Antibody substitutions against the UPF0102 protein EON61_06340

The target is UPF0102 protein EON61_06340, from Alphaproteobacteria: MRRLRERKGRRAENAAALWLQMKGYRILDRRARTPACEIDLIATKKNMLAFVEVKMRSRHETALESVTPGLRRRIEQAARIWTTSRHKLQNHNWRFDIVLMSPGRLPRHMPDAWRAEN

The starting antibody Fv, numbered sequentially along each chain: VH: DVQLQQSGAELVRPGASVKLSCKASGYSFTSIPIHWVKQTPVHGLEWIGAIFPKYGLSAYSQKFKGKATKTADKSSSTAYMELRSLTSEDSAVYYCTIVTPDIYGLNYWGQGTLVTVSS VL: DIVMTQSPKSMSMSVGERVTLSCKASENAYNELSWYQQKPEQSPKLLIYGASSRATGVPDRFTGSGSATDFTLTLSSVQAEDLADYYCGQGAQPPITFGAGTKLELK

Computed backbone of the complex, before any changes:
């Protein structure tokens, strides 16, 4: 079960990355491990730095609800950790995105899905 | 300079297939997805899909699944699109086009290939 | 699919007039909207991306604005070489979809 779920998660993340690249994003990291959590995708577009959570859902309108406040805080912490050692990215504007994957359908990208808390 | 050079016009019969080509130059062919767009007077511009040459992976608009097949030849920096079971509704100009990093629009276009399906 | 609705369908103008073209999306397209110019027998040419950023070599008389569902292309002073078809296209959600276009003609 864990290996099958991990394979499905990797396929979903690869499909999300492909769609972002088709839109002109550059992928900087995938499954980026930090002490706070693992970030599914990190992408850039101009001076914007997107930290992307990839979710498998059957209904689009529930995407933001599927990323709990606790998970959001961990992703925000992970973004700080990941960015600290990358001096060229220090002046980039941060964005937290969701990509919603549904079986048999093209991905839906929700840029700026939430904003970091103070 | 980025260029997308497309194959010449095609006059084909209903039921046949046609394979269109798009030769890329002036950038790293494998690093940027190639999009295909159909244009007709009736429907205007319609996105068919894209292929990422590095992985050979394709995405298609639902309307064009089963009609169009996209491939890429890395060694010749050429993308292909085959249209099958042609009907008069497939008569159109077909463009290849790319979205380069940091620009969110289709900023380089081939010259287009006219496909005419006639009985 | 996101439906893109353009208005007007066509417009006759004199050189020097200010022109405003409208593009509306059926769903939130964020700022993932581009404007294209197409002259007869030519491929589309990117004018505006990201709703408001001009592509290289595009004169500053072309201004893109708007977000979410309502977008506008403004020509501050139409020139003879601006007579063409204008399309909007969204890249926010696949499939990429385009408006039906606005034809800009000389009076």
């Amino acid at each position: 079960m864990r290996r099958l779920r991990e394979r499905k998660g990797r396929r979903a993340e690869n499909a999300a990355a492909l769609w972002l690249q088709m839109k002109g994003y550059r992928i900087l990291d995938r499954r980026a491990r930090t002490p706070a959590c693992e970030i599914d995708l990190i992408a850039t577009k101009k001076n914007m730095l997107a930290f992307v959570e990839v979710k498998m859902r059957s209904r689009h309108e529930t995407a933001l609800e599927s990323v709990t406040p606790g998970l959001r805080r961990r992703i925000e912490q992970a973004a700080r950790i990941w960015t600290t050692s990358r001096h060229k990215l220090q002046n980039h504007n941060w964005r937290f995105d969701i990509v919603l994957m549904s079986p048999g359908r093209l991905p839906r990208h929700m840029p700026d899905a939430w904003r970091a808390e103070n | 300079d980025v260029q997308l050079q497309q194959s010449g016009a095609e006059l084909v019969r209903p039921g046949a297939s046609v394979k269109l080509s798009c030769k890329a130059s002036g950038y790293s062919f494998t690093s940027i997805p190639i999009h295909w767009v159909k244009q007709t007077p009736v429907h205007g511009l319609e996105w068919i899909g894209a292929i990422f040459p590095k992985y050979g992976l394709s995405a298609y608009s639902q309307k064009f699944k089963g009609k169009a097949t996209k491939t890429a030849d890395k060694s010749s920096s050429t993308a292909y699109m085959e249209l099958r079971s042609l009907t008069s509704e497939d008569s159109a100009v077909y463009y290849c086009t790319i979205v380069t990093p940091d620009i969110y629009g289709l900023n380089y276009w081939g010259q287009g290939t006219l496909v005419t399906v006639s009985s | 699919d996101i439906v893109m609705t353009q208005s007007p369908k066509s417009m006759s103008m004199s050189v020097g007039e200010r022109v405003t073209l409208s593009c509306k999306a059926s769903e939130n397209a964020y700022n993932e909207l581009s404007w294209y110019q197409q002259k007869p027998e030519q491929s589309p040419k990117l004018l505006i991306y990201g709703a408001s950023s001009r592509a290289t070599g595009v004169p500053d008389r072309f201004t893109g604005s708007g977000s979410a569902t309502d977008f506008t292309l403004t020509l501050s002073s139409v020139q003879a070489e601006d007579l063409a078809d204008y399309y909007c296209g969204q890249g926010a959600q696949p499939p990429i979809t385009f408006g039906a276009g606005t034809k800009l003609e000389l009076k």

All structures and effects below are model predictions, and none has been checked by experiment.

1. The mutant has leucine in place of VH Ile32 in CDR-H1 and asparagine in place of VH Tyr55 in CDR-H2. Ile32 has no stable contact with the target, and Tyr55 only grazes target Arg30. Is predicted binding better, or not? Prediction: Better, yes, and the mutant becomes the baseline. Neither new residue holds a contact, although VH Tyr104 now rests against target Lys46. Any benefit is probably indirect and cannot be assigned to either substitution.

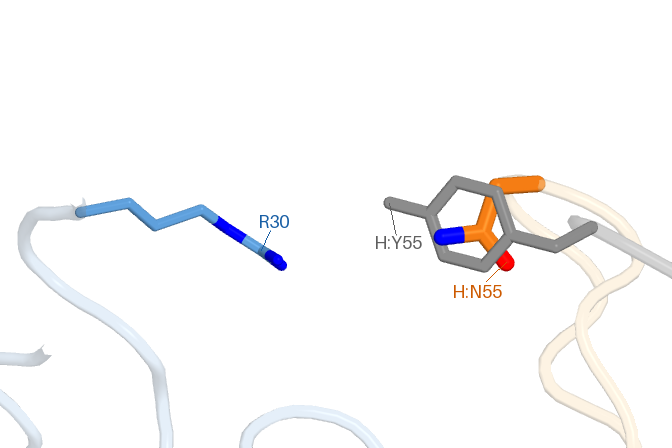
Asparagine in place of VH Tyr55 near target Arg30, with the old side chain gray, the new one orange and the target blue. Each close-up shows one of several predicted models, with close polar atoms joined by dashes; only those that persist from model to model count as bonds in the text.

2. Methionine goes in place of VH Pro33, a CDR-H1 residue lying against Gln21 and Met22 on a target helix. Claim: mutant and baseline are predicted to bind about equally. True or false? Prediction: False; the mutant binds far worse. It cannot be placed reliably on the target, so there are no new contacts to interpret. A long, flexible side chain may not fit where the compact ring sits, or the loop may need proline's rigidity.

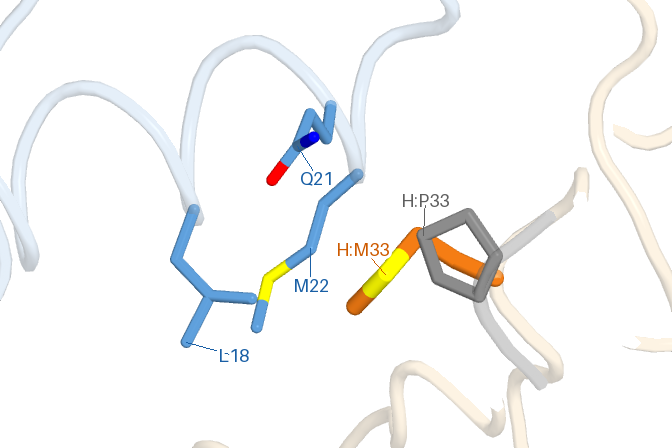
Methionine in place of VH Pro33, with target Leu18, Gln21 and Met22.

3. Glycine goes in place of VH Asp102 in CDR-H3, and lysine in place of VL Glu27 in CDR-L1. Asp102 touches target Lys46 and hydrogen-bonds to its backbone, while Glu27 forms a salt bridge with target Arg108. Say whether this raises predicted binding. Prediction: It doesn't; it lowers it sharply. No trustworthy arrangement of the complex emerges. Removing acids beside basic target residues, and putting a positive charge near Arg108, is a plausible cause, though either substitution could dominate.

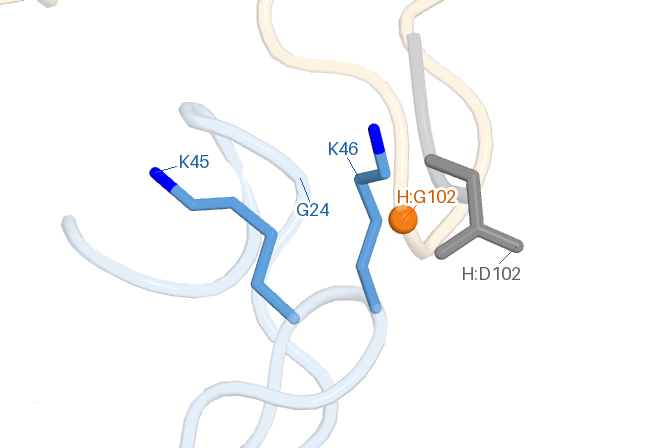
Glycine in place of VH Asp102, with target Gly24, Lys45 and Lys46.

4. The mutant has threonine in place of VH Ala59 in CDR-H2 and leucine in place of VL Pro94 in CDR-L3. Ala59 touches target Met22, and Pro94 nestles against target Trp19, Leu106 and Pro107. Is binding expected to improve, or not? Prediction: Not. It's worse. Thr59 reaches target Met22 and Leu106, but Leu94 keeps only Trp19, and VL Glu32 loses its salt bridge to target Lys23. Proline may fit this hydrophobic patch better, though threonine could share the blame.

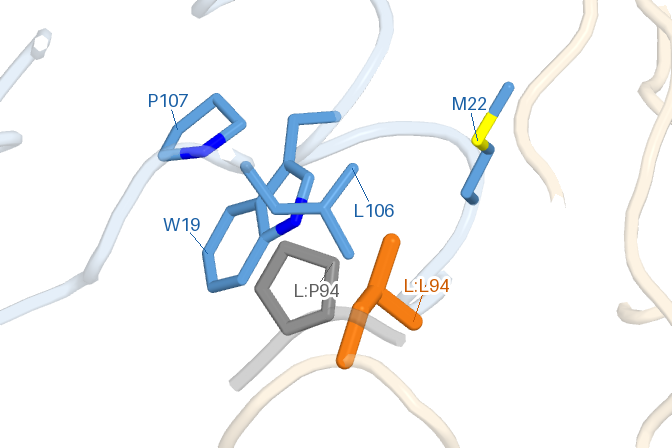
Leucine in place of VL Pro94, with target Trp19, Met22, Leu106 and Pro107.

5. Proline goes in place of VL Tyr49, a framework residue that only brushes target Lys46. Claim: predicted binding stays about the same. True or false? Prediction: False; the mutant binds far better and becomes the baseline. Pro49 has no lasting contact with the target, but CDR-H3 gains a grip. VH Val99 meets target Lys23, VH Thr100 makes a backbone hydrogen bond to target Lys45, and VH Pro101 bonds backbone to backbone with target Lys46. VH Pro33 lets go of target Gln21. Removing the bulky ring probably lets CDR-H3 settle against the target.

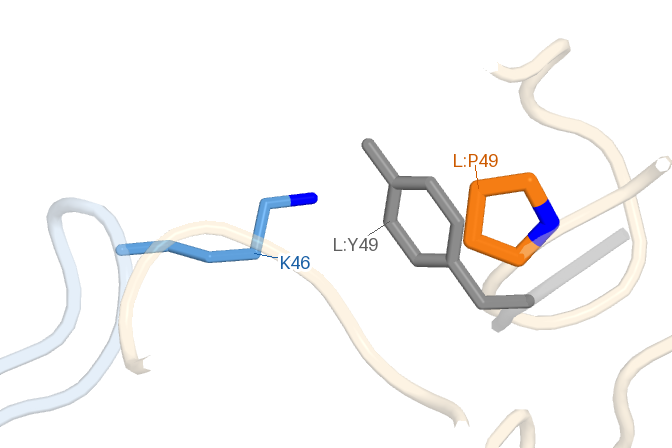
Proline in place of VL Tyr49, with target Lys46.

6. Phenylalanine goes in place of VL Tyr30 in CDR-L1, and glycine in place of VL Gln93 in CDR-L3. Tyr30 rests on target Pro111. Gln93 lies along target Arg108 and His109, hydrogen-bonding to the latter's backbone. Say whether predicted binding rises. Prediction: It doesn't; it falls. Phe30 shifts to target His109 and Met110, and Gly93 retains only glancing contacts. VL gains contacts elsewhere, but VH Phe52 leaves target Gln21, and VH Thr100 and Tyr104 leave target Lys45. Losing glutamine's hold on the strand may let the antibody shift, although the substitutions are not separated.

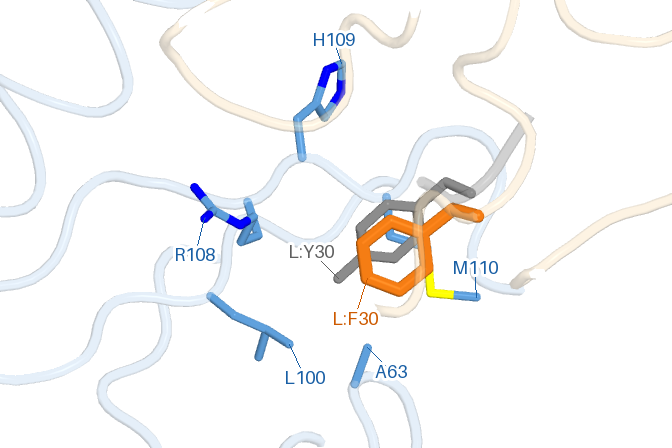
Phenylalanine in place of VL Tyr30, the old binder overlaid on the new pose, with target Ala63, Leu100, Arg108, His109 and Met110.

7. The mutant has glutamate in place of VH Asp102 and glutamine in place of VL Glu32 in CDR-L1. Asp102 now only skims target Lys46, while Glu32 forms a salt bridge with target Lys23. Is predicted binding better, or not? Prediction: Not. It's far worse. Glu102 also just skims Lys46, and Gln32 makes a neutral hydrogen bond to Lys23. The lost charge pairing is the likelier cause, though the longer acid in CDR-H3 may also matter.

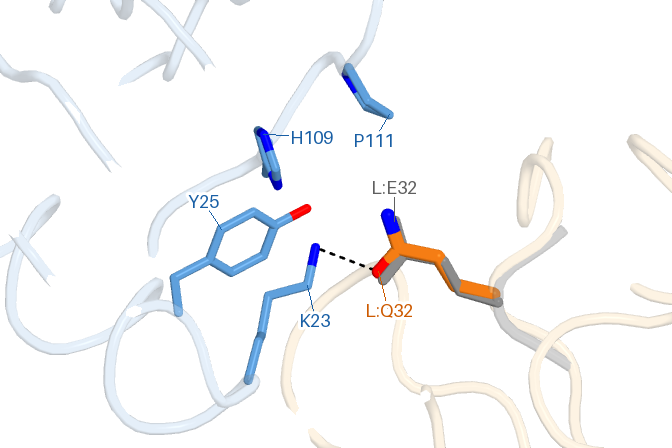
Glutamine in place of VL Glu32, with target Lys23, Tyr25, His109 and Pro111.

8. In CDR-H2, arginine goes in place of VH Leu57 and methionine in place of VH Ala59. Leu57 leans on target Leu18, and Ala59 hardly reaches target Met22. Claim: mutant and baseline are expected to bind about equally. True or false? Prediction: False; the mutant binds better and becomes the baseline. Arg57 keeps Leu18 and hydrogen-bonds to the backbone of target Asn14. Met59 spreads across target Leu18, Trp19 and Pro107, while VH Trp47 loses contact with Trp19. The longer side chain at 59 plausibly fills hydrophobic space that alanine leaves empty, but neither substitution is tested alone.

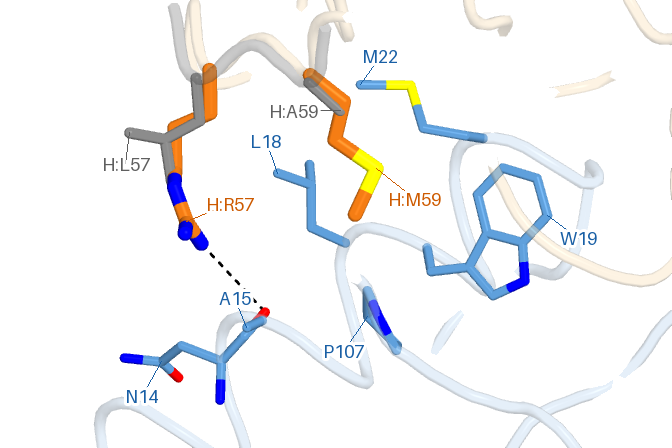
Methionine in place of VH Ala59 and arginine in place of VH Leu57, with target Asn14, Ala15, Leu18, Trp19, Met22 and Pro107.

9. Phenylalanine goes in place of VH His35 in CDR-H1, and tryptophan in place of VL Tyr30. His35 touches target Met22 and hydrogen-bonds to its backbone; Tyr30 lies against target Pro111. Say whether this raises predicted binding. Prediction: It doesn't; it lowers it. Phe35 still touches Met22 but cannot form the bond, and Trp30 covers target Met110 and Pro111. VH Asp102 engages target Lys46, but VH Val99, Thr100 and Pro101 lose their holds on target Lys23, Lys45 and Lys46. Either the missing polar anchor or the added bulk could be displacing CDR-H3.

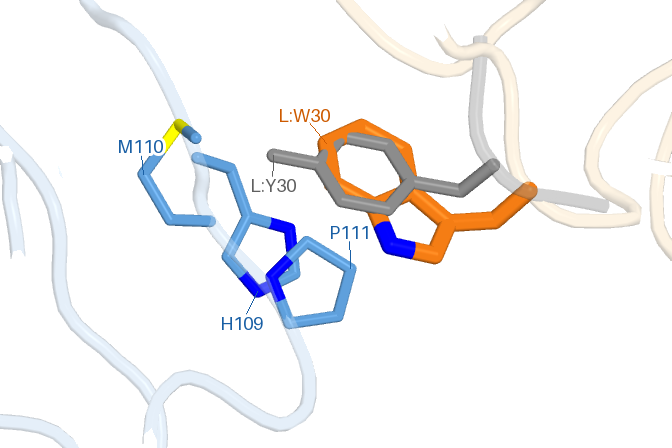
Tryptophan in place of VL Tyr30, with target His109, Met110 and Pro111.

10. The mutant has isoleucine in place of VH Met59 and arginine in place of VH Pro101 in CDR-H3. Met59 contacts target Leu18, Trp19 and Pro107, and Pro101 bonds through its backbone to target Lys46. Is predicted binding better, or not? Prediction: Not better; about unchanged, so the baseline stays. Ile59 keeps Leu18 and Trp19 and trades Pro107 for target Met22. Arg101 preserves the backbone bond and touches target Arg26, bringing like charges together. Both positions seem tolerant, unless a gain and a loss cancel.

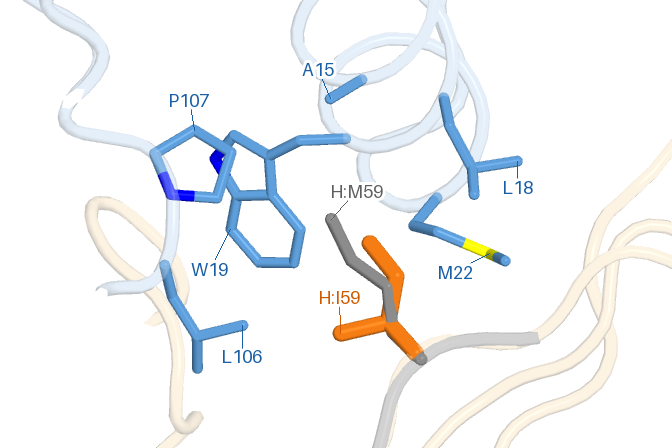
Isoleucine in place of VH Met59, with target Ala15, Leu18, Trp19, Met22, Leu106 and Pro107.

11. Valine goes in place of VH Thr100 in CDR-H3, and tyrosine in place of VL Glu32. Thr100 makes a backbone hydrogen bond to target Lys45, and Glu32 pairs with target Lys23. Claim: predicted binding is about equal to the baseline's. True or false? Prediction: False; the mutant binds far worse. Val100 scarcely meets Lys45, and Tyr32 hydrogen-bonds to target Tyr25 instead of pairing with Lys23. VH Val99 and Pro101 lose their contacts, though VH Asp102 touches target Lys46. As in mutant 7, a large drop accompanies loss of the acid at VL 32, which suggests, without isolating it, that the salt bridge matters.

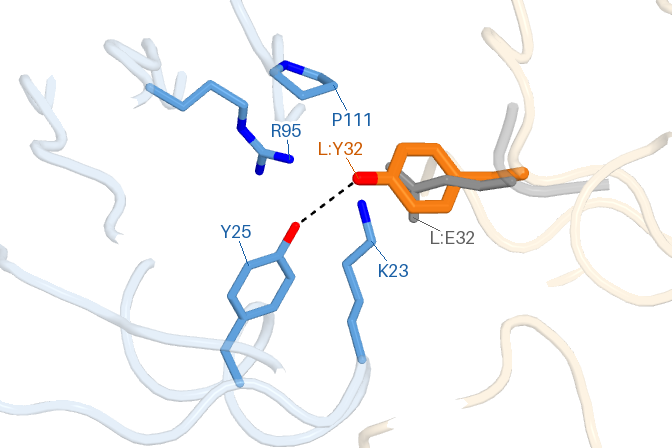
Tyrosine in place of VL Glu32, with target Lys23, Tyr25, Arg95 and Pro111.

12. Glycine goes in place of VH Ile103, a CDR-H3 residue with a backbone hydrogen bond to target Lys45. Say whether predicted binding rises. Prediction: It doesn't; binding is essentially flat, and the baseline stays. Gly103 keeps the bond, although VH Thr100 loses its own to Lys45. The side chain at 103 appears dispensable, presumably because the main chain makes the contact.

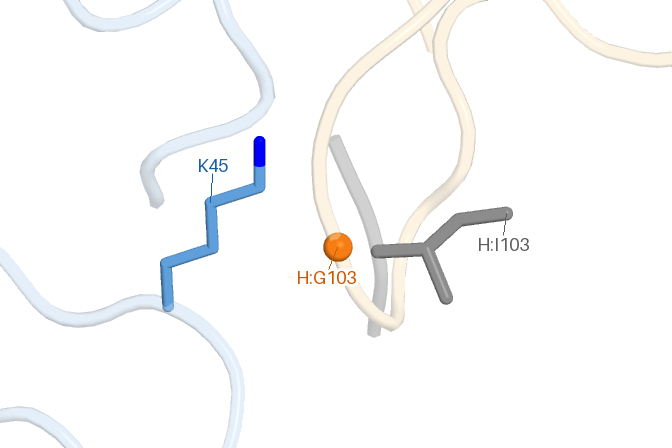
Glycine in place of VH Ile103, with target Lys45.

13. The mutant has histidine in place of VH Arg57 and lysine in place of VL Tyr30. Arg57 contacts target Leu18 and bonds to the backbone of target Asn14, while Tyr30 sits on target Pro111. Is binding expected to be better, or not? Prediction: Not. It's worse. His57 keeps Leu18 but loses the hydrogen bond, and Lys30 still reaches Pro111. Lysine may be a poor substitute for a flat ring against proline, especially on a basic target, but the contacts do not settle which substitution is responsible.

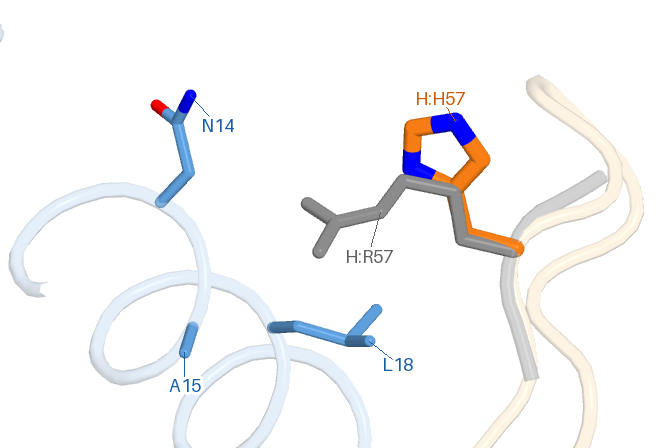
Histidine in place of VH Arg57, with target Asn14, Ala15 and Leu18.

14. In CDR-H2, valine goes in place of VH Ile51 and leucine in place of VH Phe52. Ile51 is at the fringe of target Met22, and Phe52 rests against target Gln21. Claim: mutant and baseline are predicted to bind about equally. True or false? Prediction: True, about equally, and the baseline stays. Val51 remains marginal, while Leu52 touches target Leu18, Gln21 and Met22. An aromatic ring seems unnecessary here, and touching more of the helix brings no evident gain.

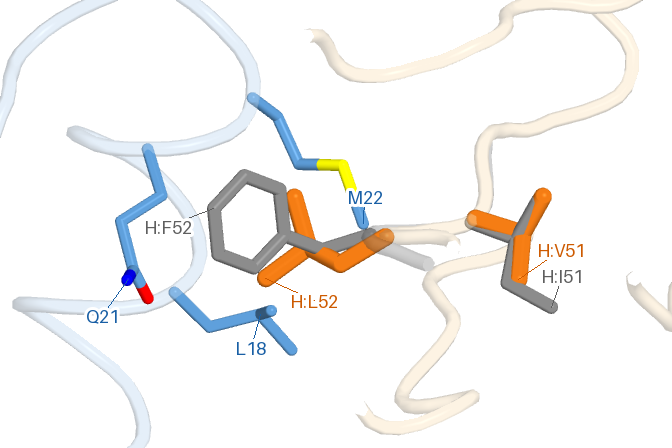
Leucine in place of VH Phe52 and valine in place of VH Ile51, with target Leu18, Gln21 and Met22.

15. Glutamate goes in place of VH Arg57, which lies against target Leu18 and hydrogen-bonds to the backbone of target Asn14. Say whether this charge reversal raises predicted binding. Prediction: It doesn't; binding is about level, and the baseline is kept. Glu57 retains Leu18 without the hydrogen bond, so neither that bond nor the positive charge appears essential. This points indirectly to VH Met59 for the gain in mutant 8 and to VL Lys30 for the loss in mutant 13.

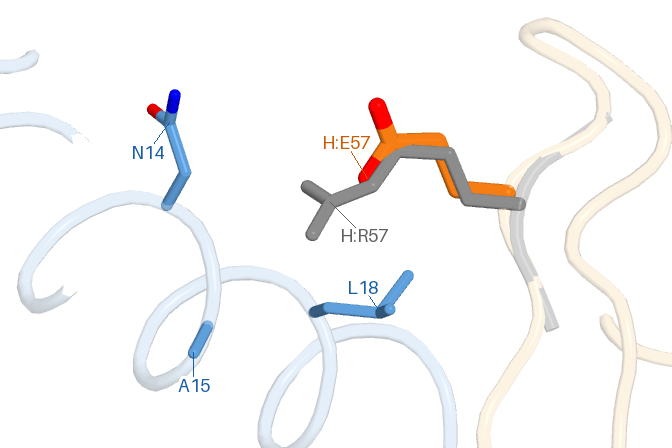
Glutamate in place of VH Arg57, with target Asn14, Ala15 and Leu18.

16. The mutant has histidine in place of VL Tyr30 and threonine in place of VL Gln93. Tyr30 contacts target Pro111, and Gln93 runs along target Arg108 and His109, bonding to the His109 backbone. Is predicted binding better, or not? Prediction: Not. It's worse. His30 stays on Pro111, but Thr93 loses the bond and only brushes target Trp19, Arg108 and His109. Like glycine, threonine is probably too short to hold the strand, though both come paired with a substitution at VL 30.

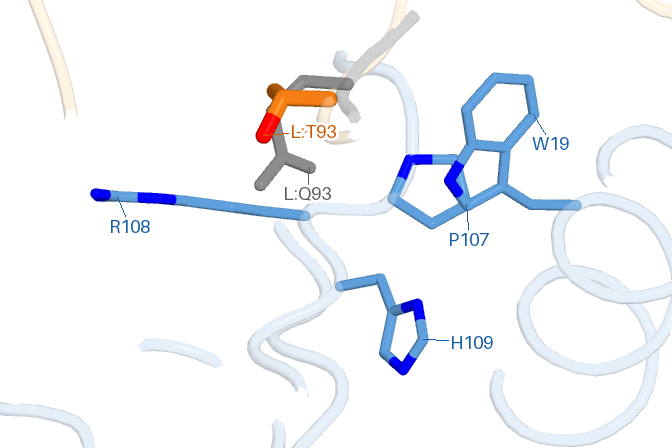
Threonine in place of VL Gln93, with target Trp19, Pro107, Arg108 and His109.

The best design overall is mutant 8, which carries VH Leu32, Asn55, Arg57 and Met59 together with VL Pro49. It is predicted to bind far better than the starting antibody, with a confidently modelled interface.

Its sequence: VH: DVQLQQSGAELVRPGASVKLSCKASGYSFTSLPIHWVKQTPVHGLEWIGAIFPKNGRSMYSQKFKGKATKTADKSSSTAYMELRSLTSEDSAVYYCTIVTPDIYGLNYWGQGTLVTVSS VL: DIVMTQSPKSMSMSVGERVTLSCKASENAYNELSWYQQKPEQSPKLLIPGASSRATGVPDRFTGSGSATDFTLTLSSVQAEDLADYYCGQGAQPPITFGAGTKLELK

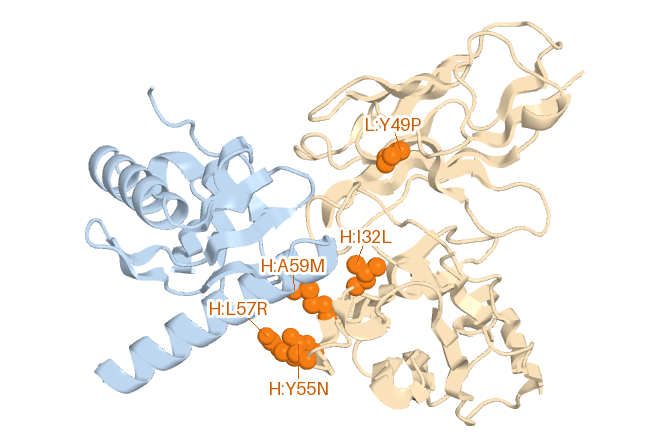
The whole final complex, with the target pale blue, the binder pale orange and the side chains that differ from the start as orange spheres.

Against the target's helical face of Leu18, Trp19 and Met22 and the neighbouring Leu106 and Pro107, the predictions favor close hydrophobic packing: compact prolines at VH 33 and VL 94, and a sizeable nonpolar residue such as methionine or isoleucine at VH 59. They favor polar partners for the target's backbone, with VH His35 at Met22 and VL Gln93 at His109, and acids for its basic residues, with VL Glu32 facing Lys23 and VL Glu27 facing Arg108. Tyrosine remains the preferred residue at VL 30, against target Pro111. CDR-H3 holds target Lys45 and Lys46 largely through backbone hydrogen bonds, apparently helped by proline in place of the bulky VL Tyr49. VH 52, 57 and 103 accept some variation.

The predictions argue against methionine at VH 33, removing the VL acids, shortening VL Gln93, and replacing VH Asp102 or VL Tyr30. Except at VH 33, these warnings rest on paired substitutions, so the share of each position remains uncertain.